Minibinder substitutions against a dodecin domain-containing protein

The target is a dodecin domain-containing protein from Cyanobacteriota.

Target sequence: MTTLEKLLQVLSDGDWHSTEELVQEVGHRFSATIHVARQRGDRIEKRRCDRHQFEYRLLVTANR

Starting binder: SKEIEKLAEKVGKFVAKEIKSGNYDSDDVWKKAKKKFGLSKKEAKAALDILEDNLDIFIKYPDLTPEIFSETFAIVLLMLNQ

Modelled complex:
């Protein structure tokens, strides 16, 4: 499974996931993978939860 | 390219130096890096994202910070030049 596939699988529920979780599940270079996903058209949001805490989510389109 | 890899290495060493000195303020480290290395708006945003995304690892494992930052940043810089 590619790092891009891992990223999208983790984010597939459309919920917020911490950067710590993404490092653990995808890898320490997941920031580059976020850029790849955004360049291909995936809508991925980032939010600040605290001074040093951030989260990402994938905006999924409801099917059906 | 060699030039992109050299820039990423320099920025990664700078970020690691700031973290080792106890500066965990990613906004401050980012502003200093942008100014010191003349980073474009897109380059500086990428550097900020990498710093934010990995700050916990960089604080816990400062000896790994130059490699992780530089490798990731070089990848993003290559994408920005395409």
């Amino acid at each position: 499974m590619t790092t891009l596939e891992k990223l999208l699988q983790v984010l597939s529920d459309g919920d917020w996931h911490s950067t710590e979780e993404l490092v653990q599940e995808v890898g320490h270079r997941f920031s580059a993978t976020i850029h790849v996903a955004r360049q291909r058209g995936d809508r991925i949001e980032k939010r600040r939860c605290d001074r040093h805490q951030f989260e990402y989510r994938l905006l999924v389109t409801a099917n059906r | 390219s060699k030039e992109i890899e050299k820039l990423a290495e320099k920025v990664g060493k700078f970020v690691a130096k700031e973290i080792k000195s106890g500066n965990y303020d990613s906004d401050d480290v980012w502003k200093k890096a942008k100014k010191k290395f003349g980073l474009s708006k897109k380059e500086a945003k990428a550097a900020l994202d990498i710093l934010e995304d990995n700050l916990d690892i960089f604080i816990k494992y400062p000896d790994l910070t130059p490699e992780i930052f530089s490798e990731t940043f070089a990848i993003v810089l290559l994408m920005l030049n395409q």

Nothing here is measured; all structures and outcomes are computed predictions.

Mutant 1 carries L55I, L64R and T72N, which increase predicted affinity over the starting binder. In binder helix 4, T72 only rests against target R29, whereas N72 also reaches target A32 and hydrogen-bonds to the backbone of target H28 and A32. Binder I55 keeps the contact with target H52, R64 grazes target H28, and binder D49 gains hydrogen bonds to target H35 and K46. An amide suits exposed backbone, so N72 is a plausible but unproven cause. This mutant becomes the incumbent, the design on which further substitutions are made.

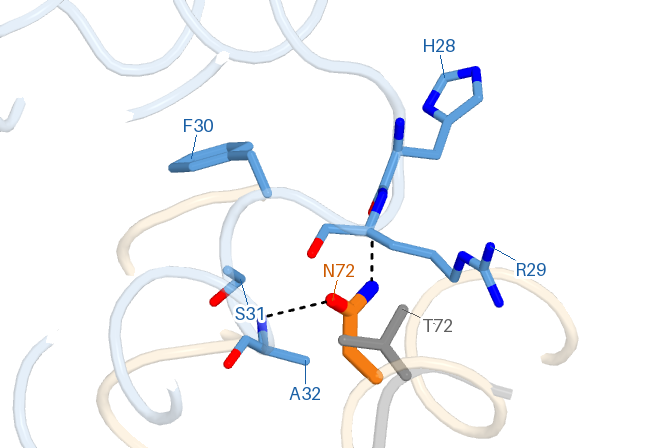
Binder T72N beside target H28, R29 and A32, with the old side chain gray, the new one orange and target residues blue. Each close-up shows one of several predicted models, with close polar atoms joined by dashes; a bond that most other predictions lack is treated as absent in the text.

Given A44F, D49I, D53N and E71D, mutant 2 is expected to fall far short of the incumbent in binding. It has no reliable placement on the target. In the incumbent, D49 and D53 of binder helix 3 both form salt bridges with target K46, so neutralizing them probably leaves that lysine poorly compensated. Binder A44 has no steady contact to lose.

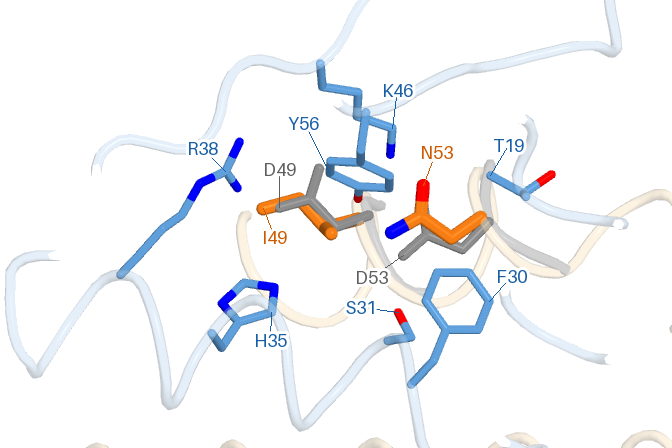
Binder D53N and D49I, laid onto the incumbent's pose, near target S31, H35, K46 and Y56.

With A46T and E52D in mutant 3, the complex is predicted to form less readily. Binder position 46 brushes target H35 either way. Binder E52 pairs with target K46 and R48, but the shorter D52 loses R48, and binder D53 also loses its salt bridge to target K46. Reach appears to matter as well as charge.

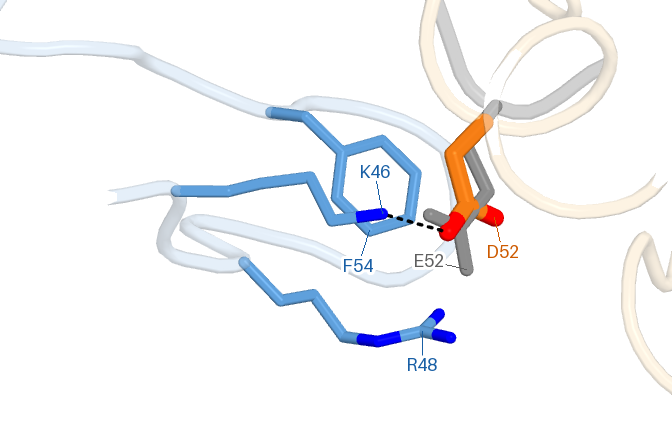
Binder E52D beside target K46, R48 and F54.

In mutant 4, E52F and M79N sharply decrease predicted affinity. The bound arrangement is uncertain, leaving only the old contacts as a guide. Phenylalanine cannot replace the salt bridges from binder E52 to target K46 and R48, and asparagine offers less nonpolar surface than methionine to target H35, V36 and Q39.

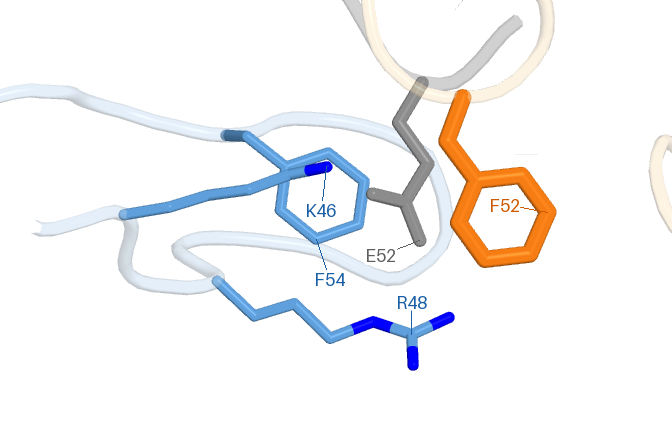
Binder E52F with target K46, R48 and F54.

Mutant 5, with D49I, D53N, R64Y and E71D, is expected to bind far more weakly than the incumbent. No dependable complex emerges. It shares D49I, D53N and E71D with mutant 2, which points toward these substitutions more than the tyrosine at peripheral binder position 64.

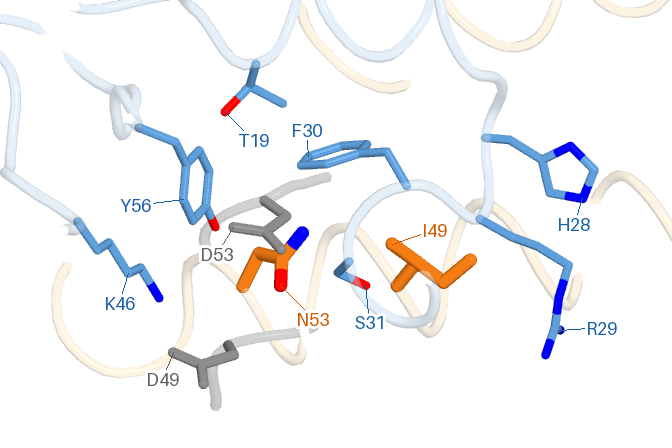
Binder D53N and D49I with target T19, S31, K46 and Y56.

Upon D49L, E71Q and I75W in mutant 6, the modelled complex forms far less readily. Its geometry is unresolved. The binder gives up acids that pair with target K46 and R29, and a bulky indole may crowd the spot where binder I75 lies against target R29 and A32.

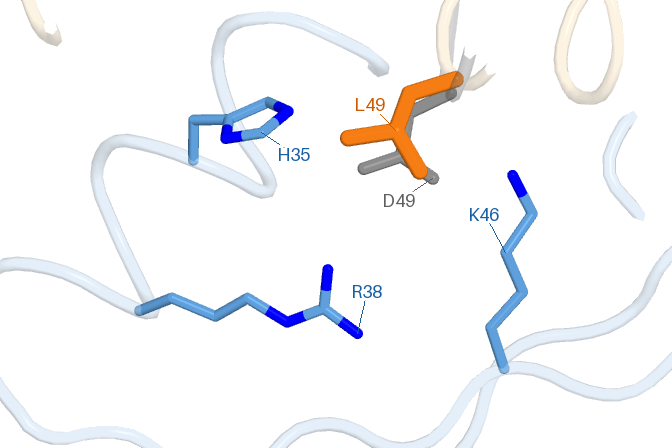
Binder D49L with target H35, R38 and K46.

In mutant 7, D53Q and N72E greatly lower predicted affinity. The binder finds no convincing position. In the incumbent, binder D53 nestles against target T19 and F30 while hydrogen-bonding to target S31 and Y56. Both replacements are longer and alter charge, which probably disrupts closely fitted polar contacts.

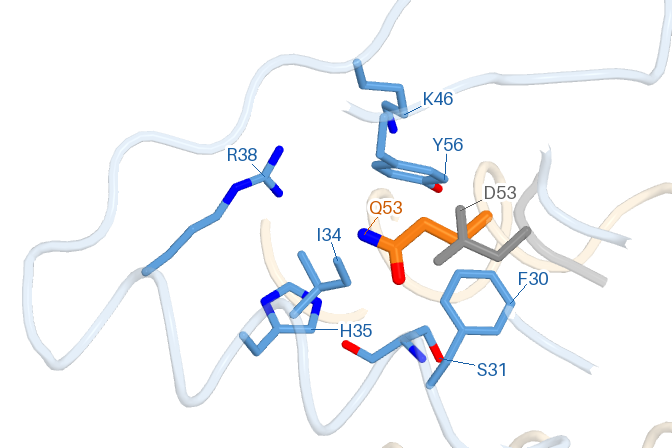
Binder D53Q with target F30, S31, K46 and Y56.

Given D53V, D56H, I68Y and N72F, mutant 8 is expected to trail the incumbent in binding by a wide margin. Its new contacts cannot be trusted. Valine and phenylalanine lack the hydrogen-bonding side chains of binder D53 and N72, a likely cost that would obscure any effect of the other substitutions.

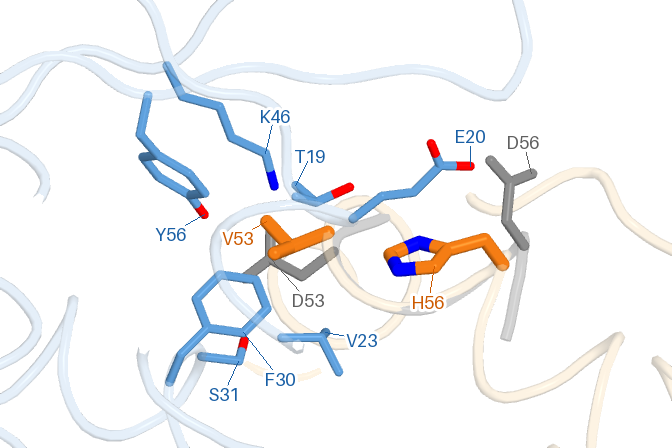
Binder D53V and D56H, laid onto the incumbent's pose, near target E20, S31, K46 and Y56.

With E71G, N72V and M79Y, mutant 9 is predicted to form the complex much less readily. No clear binding mode appears. Valine cannot reproduce the side-chain bonds from binder N72 to the target backbone, and glycine may loosen binder helix 4, which carries all three substitutions.

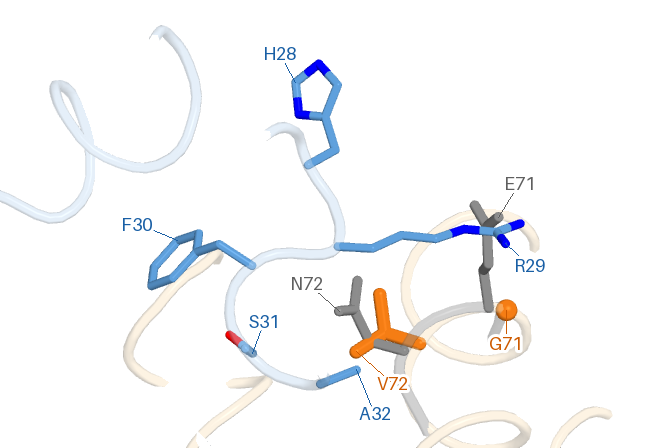
Binder N72V and E71G with target H28, R29 and A32.

In mutant 10, Y24F, N54H, D56S and L78A raise predicted affinity. Binder D56 sits near the like charge of target E20, and S56 replaces that likely repulsion with a hydrogen bond. Binder N54 only skims the surface, whereas H54 lies against target F30 and hydrogen-bonds to the backbone of target H28. Binder F24 loses a backbone hydrogen bond to target H52, and position 78 stays out of steady contact. The helix 3 substitutions at 54 and 56 seem the likeliest contributors, though neither is isolated. All four pass into the new incumbent.

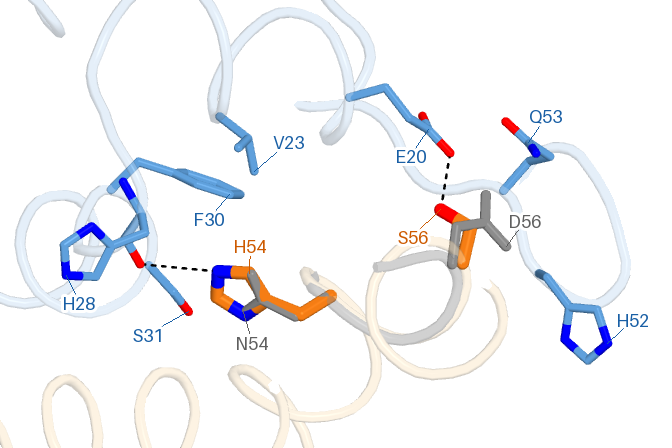
Binder N54H and D56S beside target E20, H28 and F30.

Mutant 11, with D49Y, D53N, I59H and N72W, is expected to bind far less well than the incumbent. It cannot be placed with confidence. Acids facing target K46 are again removed, and tryptophan may be too large for the site of binder N72.

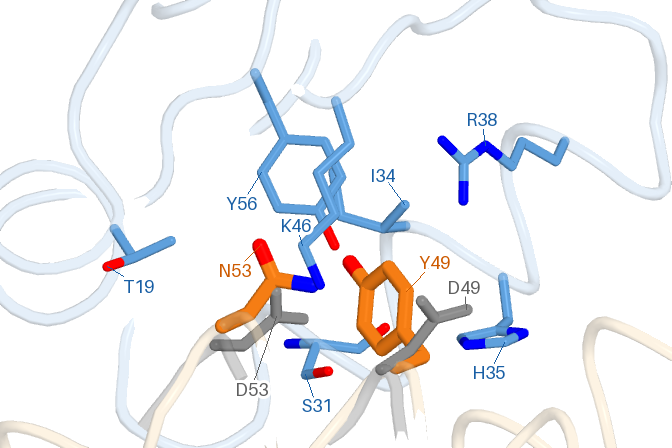
Binder D53N and D49Y, laid onto the incumbent's pose, near target S31, H35, K46 and Y56.

Upon D53Y, H54T, S56N and I59Y in mutant 12, the computed complex forms far less readily. Binder Y53 reaches target V23 and H28 but loses the aspartate's bonds to target S31, Y56 and K46. Binder T54 and Y59 make no steady contact, and N56 trades target E20 for T19, H52 and Q53. The new contacts apparently cannot repay the lost polar network.

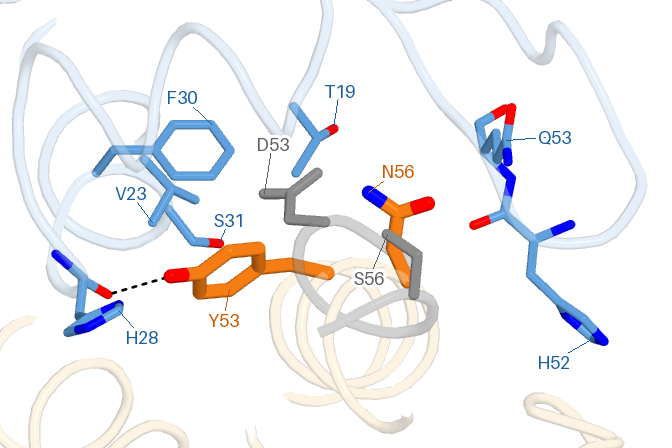
Binder D53Y and S56N beside target T19, V23, H28, H52 and Q53.

In mutant 13, W30V and P66A increase predicted affinity. Neither binder position, in helices 2 and 4 respectively, touches the target steadily before or after, so the contacts do not explain the gain. Alanine might favor the helix more than proline does, but that is conjecture. Both substitutions join the incumbent.

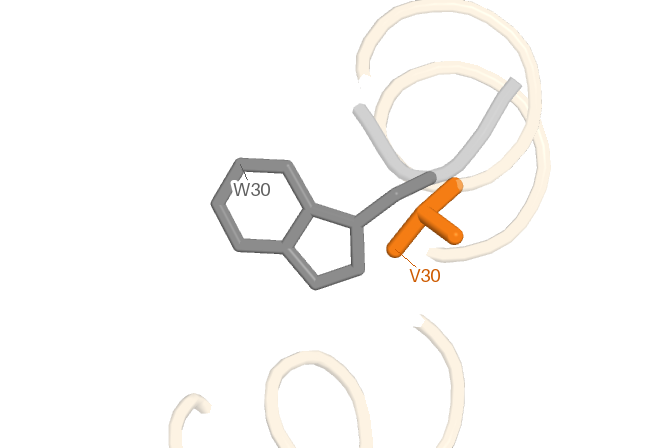
Binder W30V, with no target residue close enough to be drawn.

Given F24I and D53Y, mutant 14 is expected to fall far below the incumbent in binding. Binder I24, in a loop, settles against target H52. Binder Y53 now hydrogen-bonds to target R38, yet again forfeits the salt bridge to target K46 and the hydrogen bonds to target S31 and Y56. As in mutant 12, an aromatic ring seems a poor substitute for the compact carboxylate.

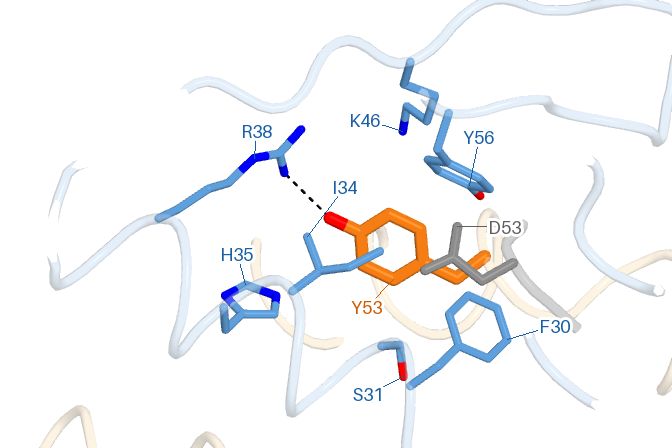
Binder D53Y beside target S31, R38, K46 and Y56.

With E71W and M79V in mutant 15, the complex is predicted to form about as readily as the incumbent's. Binder W71 lies against target R29, giving up the salt bridge there and a hydrogen bond to target H28. Binder V79 keeps target H35 and Q39 but loses V36. Both positions appear tolerant, although opposing effects could cancel. The incumbent is retained.

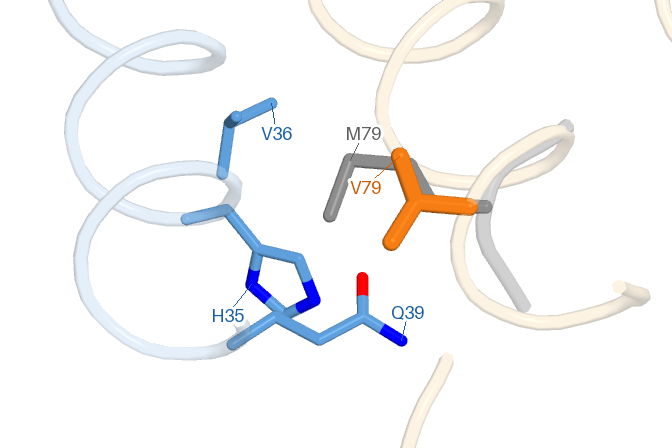
Binder M79V beside target H35, V36 and Q39.

In mutant 16, D49W, N72V and M79L strongly decrease predicted affinity. Binder W49 leans on target R38 and K46 without a salt bridge, V72 stays in contact but loses the bonds to the target backbone, and L79 retains only target H35. Binder E52 also loses target R48, and binder D53 loses target T19. Nonpolar contact again seems unable to replace specific polar pairing at binder positions 49 and 72.

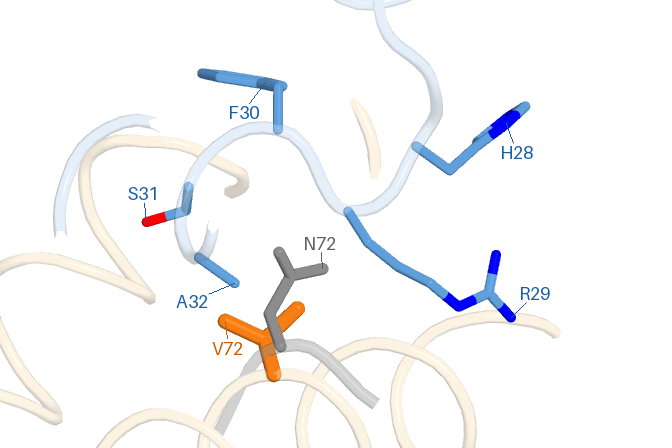
Binder N72V beside target H28, R29, S31 and A32.

The best design is mutant 13, predicted to bind far better than the start. It carries Y24F, W30V, N54H, L55I, D56S, L64R, P66A, T72N and L78A.

Final binder: SKEIEKLAEKVGKFVAKEIKSGNFDSDDVVKKAKKKFGLSKKEAKAALDILEDHISIFIKYPDRTAEIFSENFAIVLAMLNQ

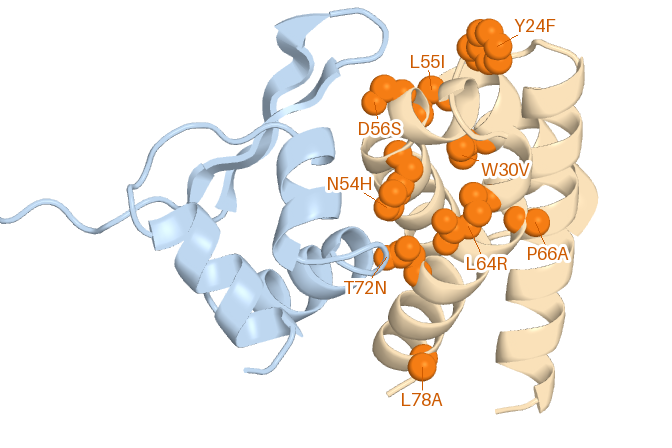
The whole final complex, with the target pale blue, the binder pale orange and side chains that differ from the start as orange spheres.

The predictions favor an acidic face on binder helix 3: D49, E52 and D53 around target K46, with glutamate long enough at 52 to reach target R48 and a compact aspartate at 53 for target S31 and Y56. They also favor hydrogen-bonding side chains, binder H54 and N72, along the target backbone from H28 to A32, and a small neutral donor, binder S56, opposite target E20. Nonpolar binder residues complete the interface: I55 and I59 on target H52, I57 on target V23, I68 on target H28, and I75, V76 and M79 along the target helix from A32 to Q39. Binder positions 71 and 79 appear to allow some variation.

The predictions disfavor neutral or bulky replacements for the acids at binder positions 49, 52 and 53, a shorter acid at 52, loss of the amide at 72 and, probably, negative charge beside target E20. Every mutant combines substitutions, so each single-position preference remains an inference.